# Substitutions in a nanobody modelled against an Actinomycetes nucleic acid-binding protein

Target, a nucleic acid-binding protein from Actinomycetes (possibly a single domain): MTRFVIGADVAFRLAAERSAVDAGHQLVAPTLLRSQLLTQLYQAVRRGELTKKEADGRLDYVRSLRIRLLGDRVLQAVAWRIADQLGWPDTYDAEYVALTQLQADAFVTLDTALADAVRDLVTVAPYDALS

Starting nanobody, numbered sequentially along the chain: QVKLQESGGGLVQPGESLTLSCAVSVRISSILIAGWYRQAPGKQREMVASIFKDSTKWYLDSVKGRFTVSRDNTKNTVKLQMNSLKPEDTAIYYCNALKAEDGDAYDYWGQGTQVTVSS

Modelled complex:
């Protein structure tokens, strides 16, 4: 069993493609994922890229992935330290990195700048590692 | 309760080395992040080096290549090897440990040890 933390961009892509995740993998994310995914889908609807009905279907698909969501005080404390270490203006990305440190084998993100910034702190895996 | 005791500070010349040691009163494998902060007169405390539970390390840019953080699980210590010391490294150095307890995380601090690099 391989545990992957996935970013909101990855959840968005999985839902858009209806991509299967290997049954031998466990997906993990901060509870922040819910808000980030919701906002991204809302914005896509406002830009005319999706209907509301299509956005609802994507939310249903993400729910079916059974992502384990975490948001406890330990995660918050580690995220604060990582954001501080990297000089980041907020803790959002640091929550994903911290969760990888605490609970997972690798972090999957489509953001190449983020991947480059954190490669010394966590293992970064490509999107196609999920299949 | 976690207790931290630093040792190894002192007065040195530029270019010299010191090793700071921190004795930790609990099993060090139970610590999420251990490391070293420093505070120079009139400045805010700053993070210098950290070692995560999985042995991943982080360093402040100004000390990269000169300082090495490590831990010894057998001796229950965290160390900071400081090479090529400069006057700007002069500060009180504090050992720090972040430990998870009952669904929360707590910081523990040592009393500090003075490092002075003559100018």
């Amino acid at each position: 069993m391989t545990r992957f933390v996935i970013g909101a961009d990855v959840a968005f892509r999985l839902a858009a493609e209806r991509s299967a995740v290997d049954a031998g993998h466990q997906l993990v994310a901060p509870t922040l994922l819910r808000s980030q995914l919701l906002t991204q889908l809302y914005q896509a609807v406002r830009r005319g890229e999706l209907t509301k009905k299509e956005a609802d279907g994507r939310l249903d698909y993400v729910r079916s992935l059974r992502i384990r969501l975490l948001g406890d005080r330990v995660l918050q404390a580690v995220a604060w330290r990582i954001a501080d270490q990297l000089g980041w203006p907020d803790t959002y990305d640091a929550e994903y990195v911290a969760l990888t440190q605490l609970q997972a084998d690798a972090f999957v993100t489509l953001d190449t700048a983020l991947a480059d910034a954190v490669r010394d702190l966590v293992t970064v895996a490509p999107y196609d590692a999920l299949s | 309760q976690v207790k931290l005791q630093e040792s190894g500070g002192g007065l040195v010349q530029p270019g010299e080395s010191l090793t700071l040691s921190c004795a930790v009163s609990v099993r060090i494998s139970s610590i999420l992040i251990a490391g070293w902060y420093r505070q120079a007169p009139g400045k805010q405390r700053e993070m210098v080096a950290s070692i995560f539970k999985d042995s991943t390390k982080w360093y402040l840019d100004s000390v990269k290549g000169r300082f090495t953080v490590s831990r010894d699980n057998t001796k229950n210590t965290v160390k900071l090897q400081m090479n090529s010391l400069k006057p700007e490294d002069t500060a009180i150095y504090y050992c720090n440990a972040l430990k998870a307890e009952d669904g929360d995380a707590y910081d523990y601090w040592g009393q500090g040890t003075q490092v002075t690099v003559s100018s």

All structures and binding outcomes below were predicted by computer, and none was measured.

## 1. Positions 52 and 56

With arginine in place of Phe52 and alanine in place of Thr56, both in CDR2, affinity for the target was predicted to decrease. Phe52 had rested against the target's Ile82, Gln101 and Leu121. Arginine hydrogen-bonded to Gln101 but left the two hydrophobic residues, and alanine lost the threonine's contact with Leu121. The binder's Ile33 and Tyr37 also disengaged from target Arg81, although its Leu98 gained contact there. A flexible, charged chain may have suited this partly nonpolar patch less well than a ring. The starting design remained the parent sequence.

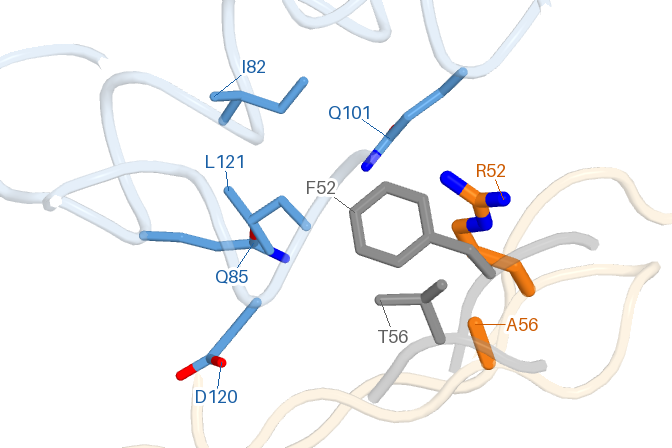
Arginine in place of Phe52 and alanine in place of Thr56, with old side chains in gray, new ones in orange and target residues Ile82, Gln101 and Leu121 among those in blue. The close-ups each come from a single predicted structure, whose polar contacts are dashed; the text counts only contacts that most of the models share.

## 2. Positions 50 and 100

The computed verdict on alanine in place of Ser50 (CDR2) and glycine in place of Ala100 (CDR3) was reduced binding. Without the serine hydroxyl, a hydrogen bond to the target's Gln85 dwindled to a marginal contact. Glycine lacked the methyl group that had met target Val74. Either loss could have mattered, and neither substitution was kept.

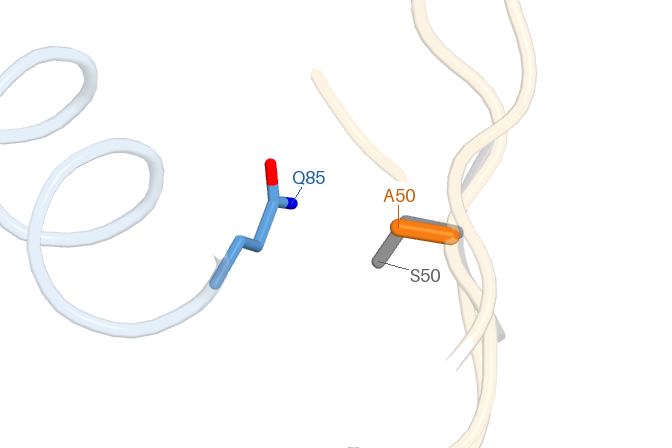
Alanine in place of Ser50, beside target Gln85.

## 3. Positions 33 and 105

When the binder received tryptophan in place of Ile33 (CDR1) and glutamine in place of Ala105 (CDR3), its complex was expected to form far less readily. Ile33 had lain against the target's Arg81, and Ala105 against its Val74. The candidate could not be positioned reliably, so its new contacts were unknown. Crowding by the larger side chains was one possible cause. The parent sequence stood.

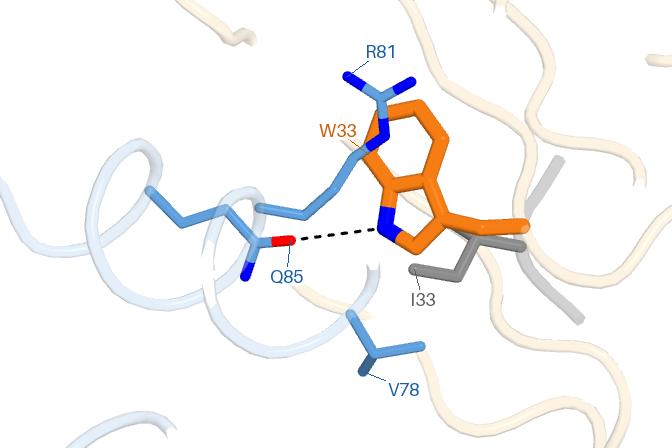
Tryptophan in place of Ile33, with target Val78, Arg81 and Gln85.

## 4. Positions 52 and 107

Leucine in place of Phe52 and threonine in place of Asp107 (CDR3) greatly worsened predicted binding. Leucine still reached the target's Gln101, but no longer its Ile82 or Leu121. Neutral threonine gave up the aspartate's salt bridge to target Arg81, and the hydrogen bond from binder Tyr37 to that arginine also disappeared. A new contact between binder Leu32 and target Leu102 evidently did not compensate for weakening both regions, and the candidate was dropped.

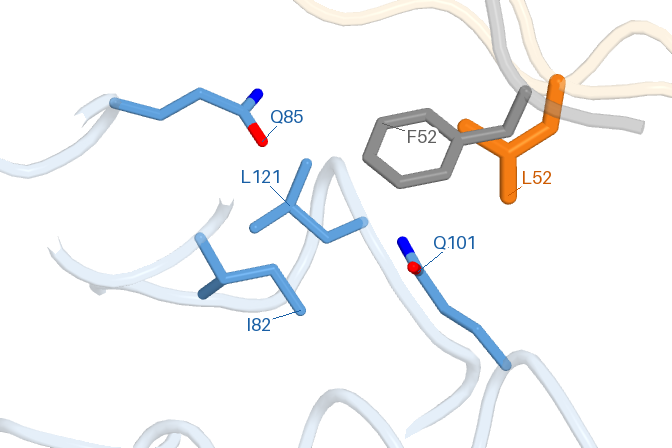
Leucine in place of Phe52, among target Ile82, Gln85, Gln101 and Leu121.

## 5. Positions 54 and 101

Given asparagine in place of Asp54 (CDR2) and arginine in place of the binder's Glu101 (CDR3), modelled affinity increased. The aspartate had only grazed the target's Gln101. Asparagine settled against it and hydrogen-bonded to the backbone of target Leu121, consistent with an amide's ability to donate a hydrogen bond where a carboxylate cannot. Nearby, binder Thr56 gained a hydrogen bond to target Gln101 and contact with Asp120, while binder Phe52 reached target Gln85.

Binder position 101 had no stable contact before or after. The contacts therefore pointed to asparagine, but an effect of the charge reversal could not be excluded. Both substitutions entered the parent sequence.

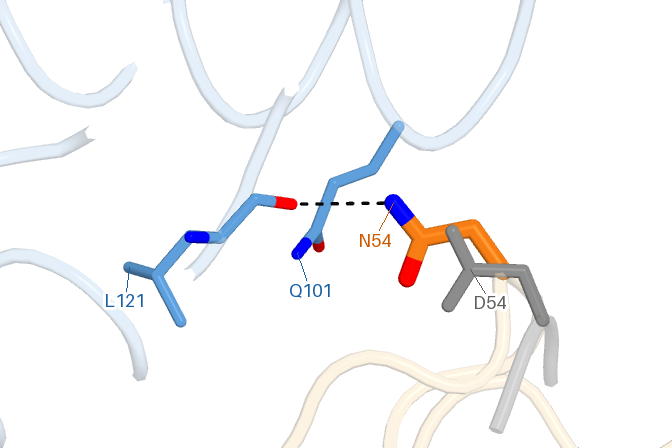
Asparagine in place of Asp54, with target Gln101 and Leu121.

## 6. Positions 104 and 107

For tyrosine in place of Asp104 and tryptophan in place of Asp107, both in CDR3, the prediction was sharply reduced binding. The aspartates had formed salt bridges with the target's Arg73 and Arg81, respectively. The aromatic rings lay against the same arginines but could not pair with their charges. Added contacts from binder Ile33 to target Val78 and from binder Tyr37 to target Arg81 did not rescue the candidate, suggesting that charge pairing mattered more here than bulk. Both aspartates were retained.

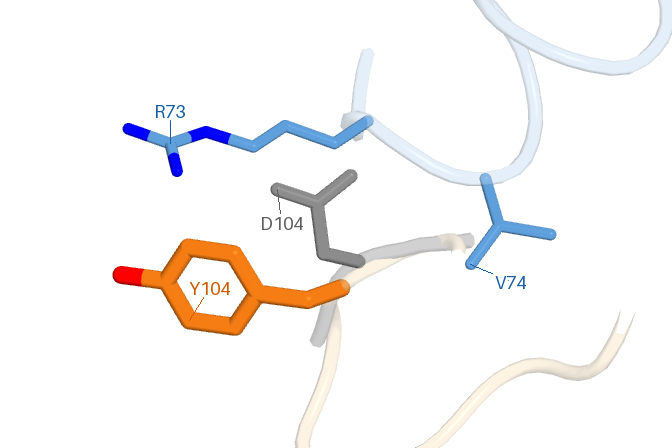
Tyrosine in place of Asp104, near target Arg73 and Val74.

## 7. Positions 52 and 98

A binder carrying tyrosine in place of Phe52 and alanine in place of Leu98 (CDR3) was predicted to form its complex much less readily. In the parent sequence, Phe52 sat among the target's Ile82, Gln85, Gln101 and Leu121, while Leu98 only brushed its Ala77, Val78 and Arg81. No dependable binding geometry emerged. The added hydroxyl may have lacked room, or the leucine may have supported its loop, but no contacts were available to decide. The candidate was set aside.

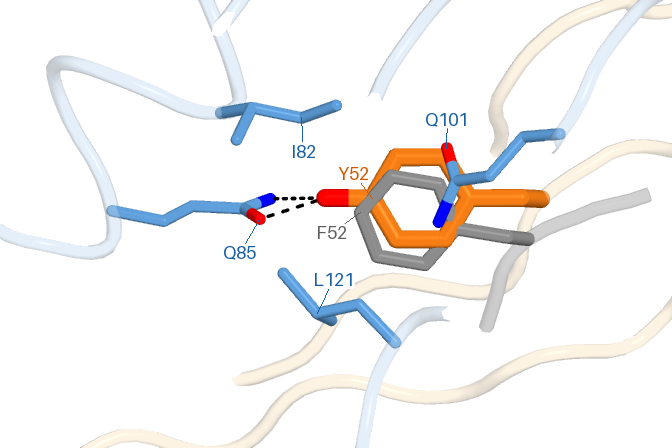
Tyrosine in place of Phe52, with target Ile82, Gln85, Gln101 and Leu121.

## 8. Positions 56 and 58

Glutamine in place of Thr56 and threonine in place of Trp58, both in CDR2, lowered predicted binding steeply. Glutamine stayed against the target's Asp120 and Leu121 but lost the hydrogen bonds to Gln101 and the Leu121 backbone. Trp58 had covered target Gln85 and hydrogen-bonded to its backbone. Its smaller replacement bonded to Gln85 and touched Leu121, but offered no comparable flat surface. Binder Met47 also lost target Arg81, and binder Phe52 lost target Gln85. Removal of the indole ring plausibly contributed, though it was not tested alone. The parent sequence was unchanged.

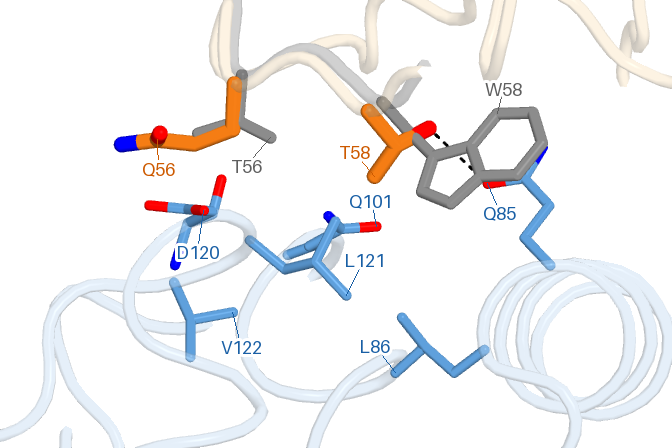
Glutamine in place of Thr56 and threonine in place of Trp58, with target residues including Gln85, Gln101, Asp120 and Leu121.

## 9. Positions 99 and 100

With arginine in place of Lys99 and valine in place of Ala100, both in CDR3, affinity was expected to fall substantially. Neither residue at position 99 engaged the target steadily, and valine actually firmed up a faint contact with target Val74. However, binder Phe52 lost the target's Ile82, Gln85 and Leu121. The binder's Leu32, Trp58 and Leu98 gained contacts with target Leu102, Leu121 and Arg81, respectively. This pattern suggested that the nanobody had shifted, trading its CDR2 fit for less useful contacts. Neither substitution was carried forward.

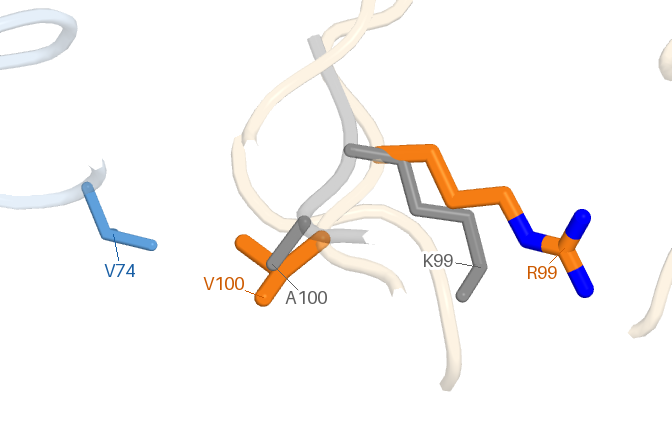
Valine in place of Ala100 and arginine in place of Lys99, with target Val74.

## 10. Positions 50 and 98

The modelled result of glutamate in place of Ser50 and tryptophan in place of Leu98 was greatly reduced binding. Ser50 had hydrogen-bonded to the target's Gln85, and Leu98 had skimmed its Ala77, Val78 and Arg81. The complex was too uncertain for new contacts to be assigned. A charge in the serine's small space or an oversized ring against the helix might each have been disruptive. The parent sequence was retained.

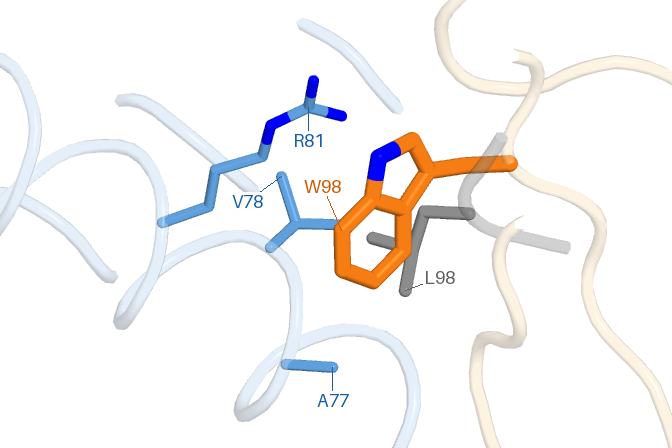
Tryptophan in place of Leu98, with target Ala77, Val78 and Arg81.

## 11. Position 52

With threonine in place of Phe52 as the only substitution, the complex was predicted to form far less readily. Threonine lost the ring's contacts with target Ile82, Gln85 and Leu121 and scarcely reached Gln101. Its neighbours were disturbed too. Binder Asn54 exchanged its contact with target Gln101 and its bond to the Leu121 backbone for a bond to the Gln101 backbone, and binder Thr56 lost its hydrogen bond to the same glutamine. Binder Leu98 gained contact with target Arg81.

This isolated change suggested that a ring at position 52 both filled the site and held the surrounding loop in register. Phe52 stayed in the parent sequence.

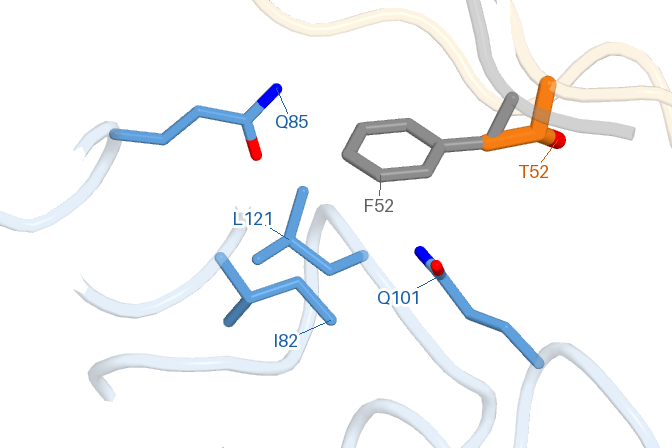
Threonine in place of Phe52, among target Ile82, Gln85, Gln101 and Leu121.

## 12. Positions 52 and 100

Leucine in place of Phe52, this time with proline in place of Ala100, made predicted binding much worse. Phe52 had spanned the target's Ile82, Gln85, Gln101 and Leu121, whereas Ala100 had only approached its Val74. The candidate had no reliable placement on the target. The outcome agreed with candidate 4, which also carried Leu52, although proline could separately have constrained CDR3. Both substitutions were discarded.

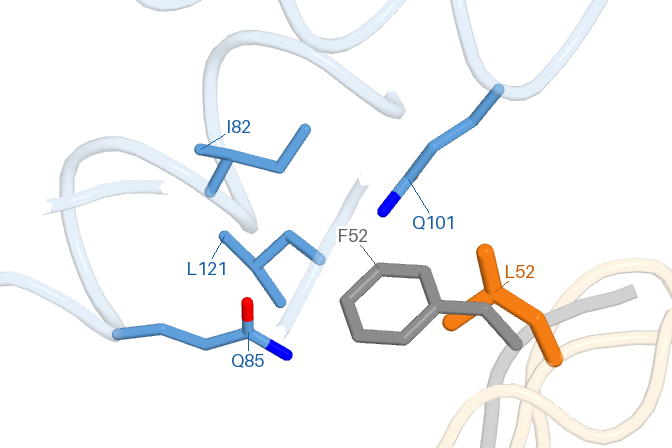
Leucine in place of Phe52, shown with target Ile82, Gln85, Gln101 and Leu121.

## 13. Positions 54 and 56

With glutamate in place of Asn54 and serine in place of Thr56, computed affinity decreased. Glutamate lost the asparagine's contact with target Gln101 and its bond to the Leu121 backbone. Serine kept its own bond to that backbone but none of the threonine's other contacts. The binder's Ile33 and Met47 left target Arg81, and its Phe52 left target Ile82, while new contacts formed with target Leu102 and Leu121. Like the original aspartate, glutamate could not donate a side-chain hydrogen bond, which may explain part of the decline. The parent sequence stood.

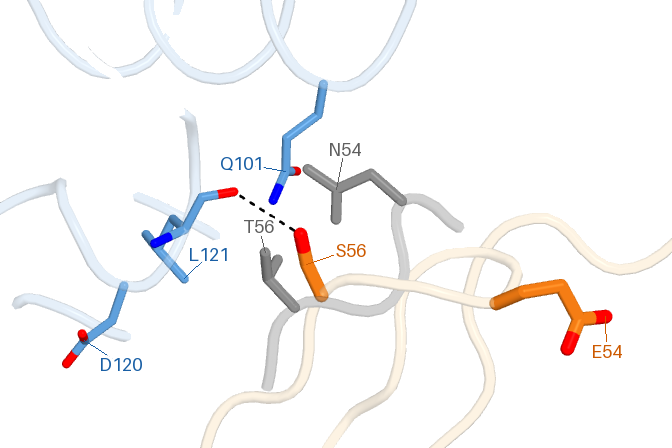
Serine in place of Thr56 and glutamate in place of Asn54, with target Gln101, Asp120 and Leu121.

## 14. Position 56

The predicted verdict on glycine in place of Thr56 was improved binding. Glycine gave up hydrogen bonds to the target's Gln101 and Leu121 backbone, and stayed only loosely in touch with Asp120 and Leu121. However, the adjacent binder residue, Lys57, formed a backbone-to-backbone hydrogen bond with target Asp120.

Glycine's conformational freedom and lack of a side chain probably let the main chains pair. Alanine, glutamine and serine at this position, each tried with another substitution, had not produced that bond. Gly56 joined the parent sequence.

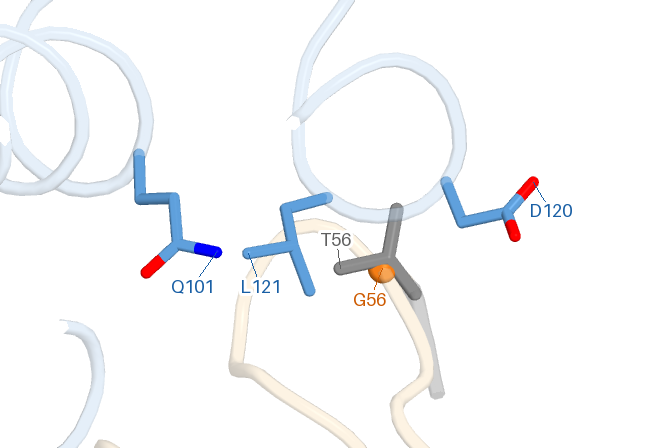
Glycine in place of Thr56, near target Gln101, Asp120 and Leu121.

## 15. Positions 31 and 52

When the binder received leucine in place of Ile31 (CDR1) and histidine in place of Phe52, its complex was expected to form more readily. Histidine lost contact with the target's Ile82 but remained against Gln101 and Leu121, and it hydrogen-bonded to both Gln85 and Gln101. Of the residues tried here, it alone combined a compact flat ring with ring nitrogens able to engage the flanking glutamines. Position 31 made no steady contact in either form, so histidine was the likelier cause, although it was not tested separately. Both substitutions were kept.

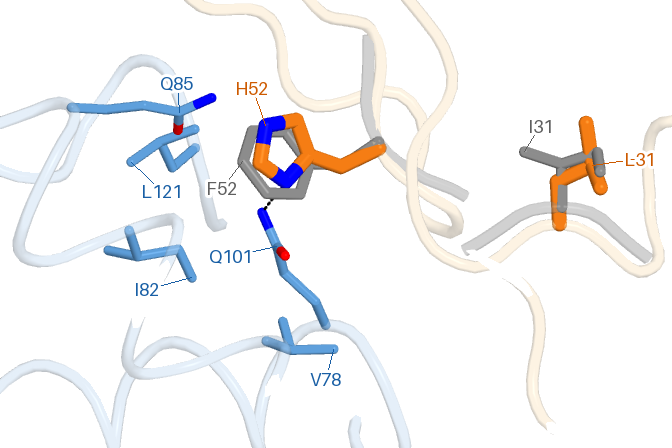
Histidine in place of Phe52 and leucine in place of Ile31, with target Val78, Ile82, Gln85, Gln101 and Leu121.

## The best design

Candidate 15 was the best overall, with a confidently modelled interface and far better predicted binding than the starting nanobody. It carried Leu31, His52, Asn54, Gly56 and Arg101.

Final sequence: QVKLQESGGGLVQPGESLTLSCAVSVRISSLLIAGWYRQAPGKQREMVASIHKNSGKWYLDSVKGRFTVSRDNTKNTVKLQMNSLKPEDTAIYYCNALKARDGDAYDYWGQGTQVTVSS

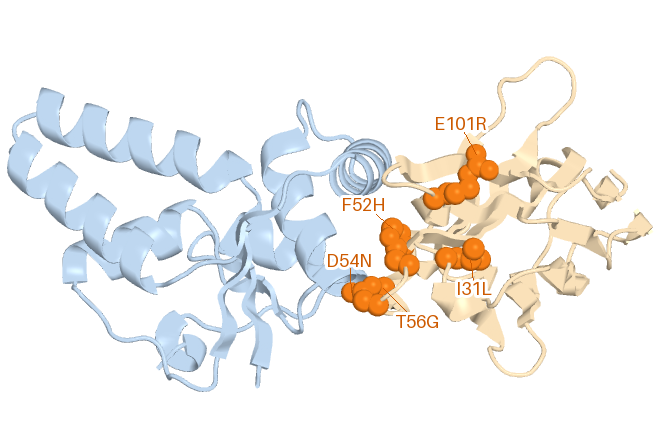
The whole final complex, with the target in pale blue, the binder in pale orange and side chains that differ from the start as orange spheres.

## What the predictions favored

At the target's Gln85, Gln101 and Leu121, the predictions favored a compact ring at binder position 52, with hydrogen-bonding histidine in the best design. They also favored a neutral amide at binder position 54, bonded to the target's Leu121 backbone, and glycine at 56, which appeared to let binder Lys57 pair with the target's Asp120 backbone. The binder's small, polar Ser50 and broad Trp58, together with framework Met47, held target Gln85.

Along the rest of the helical face, the preferred designs kept binder Asp104 and Asp107 opposite target Arg73 and Arg81, with binder Asn96 also hydrogen-bonded to Arg81. Modest nonpolar side chains completed the interface: binder Leu32 against target Val74 and Val78, binder Ala100 against Val74, and binder Ile33 against Arg81.

The predictions disfavored non-ring side chains or tyrosine at binder position 52, acids at 54, loss of Trp58 or the CDR3 salt bridges, replacement of Ser50, and added bulk at 33, 98, 100 or 105. Most of these cautions came from paired substitutions, and only the penalty for threonine at 52 and the benefit of glycine at 56 were isolated.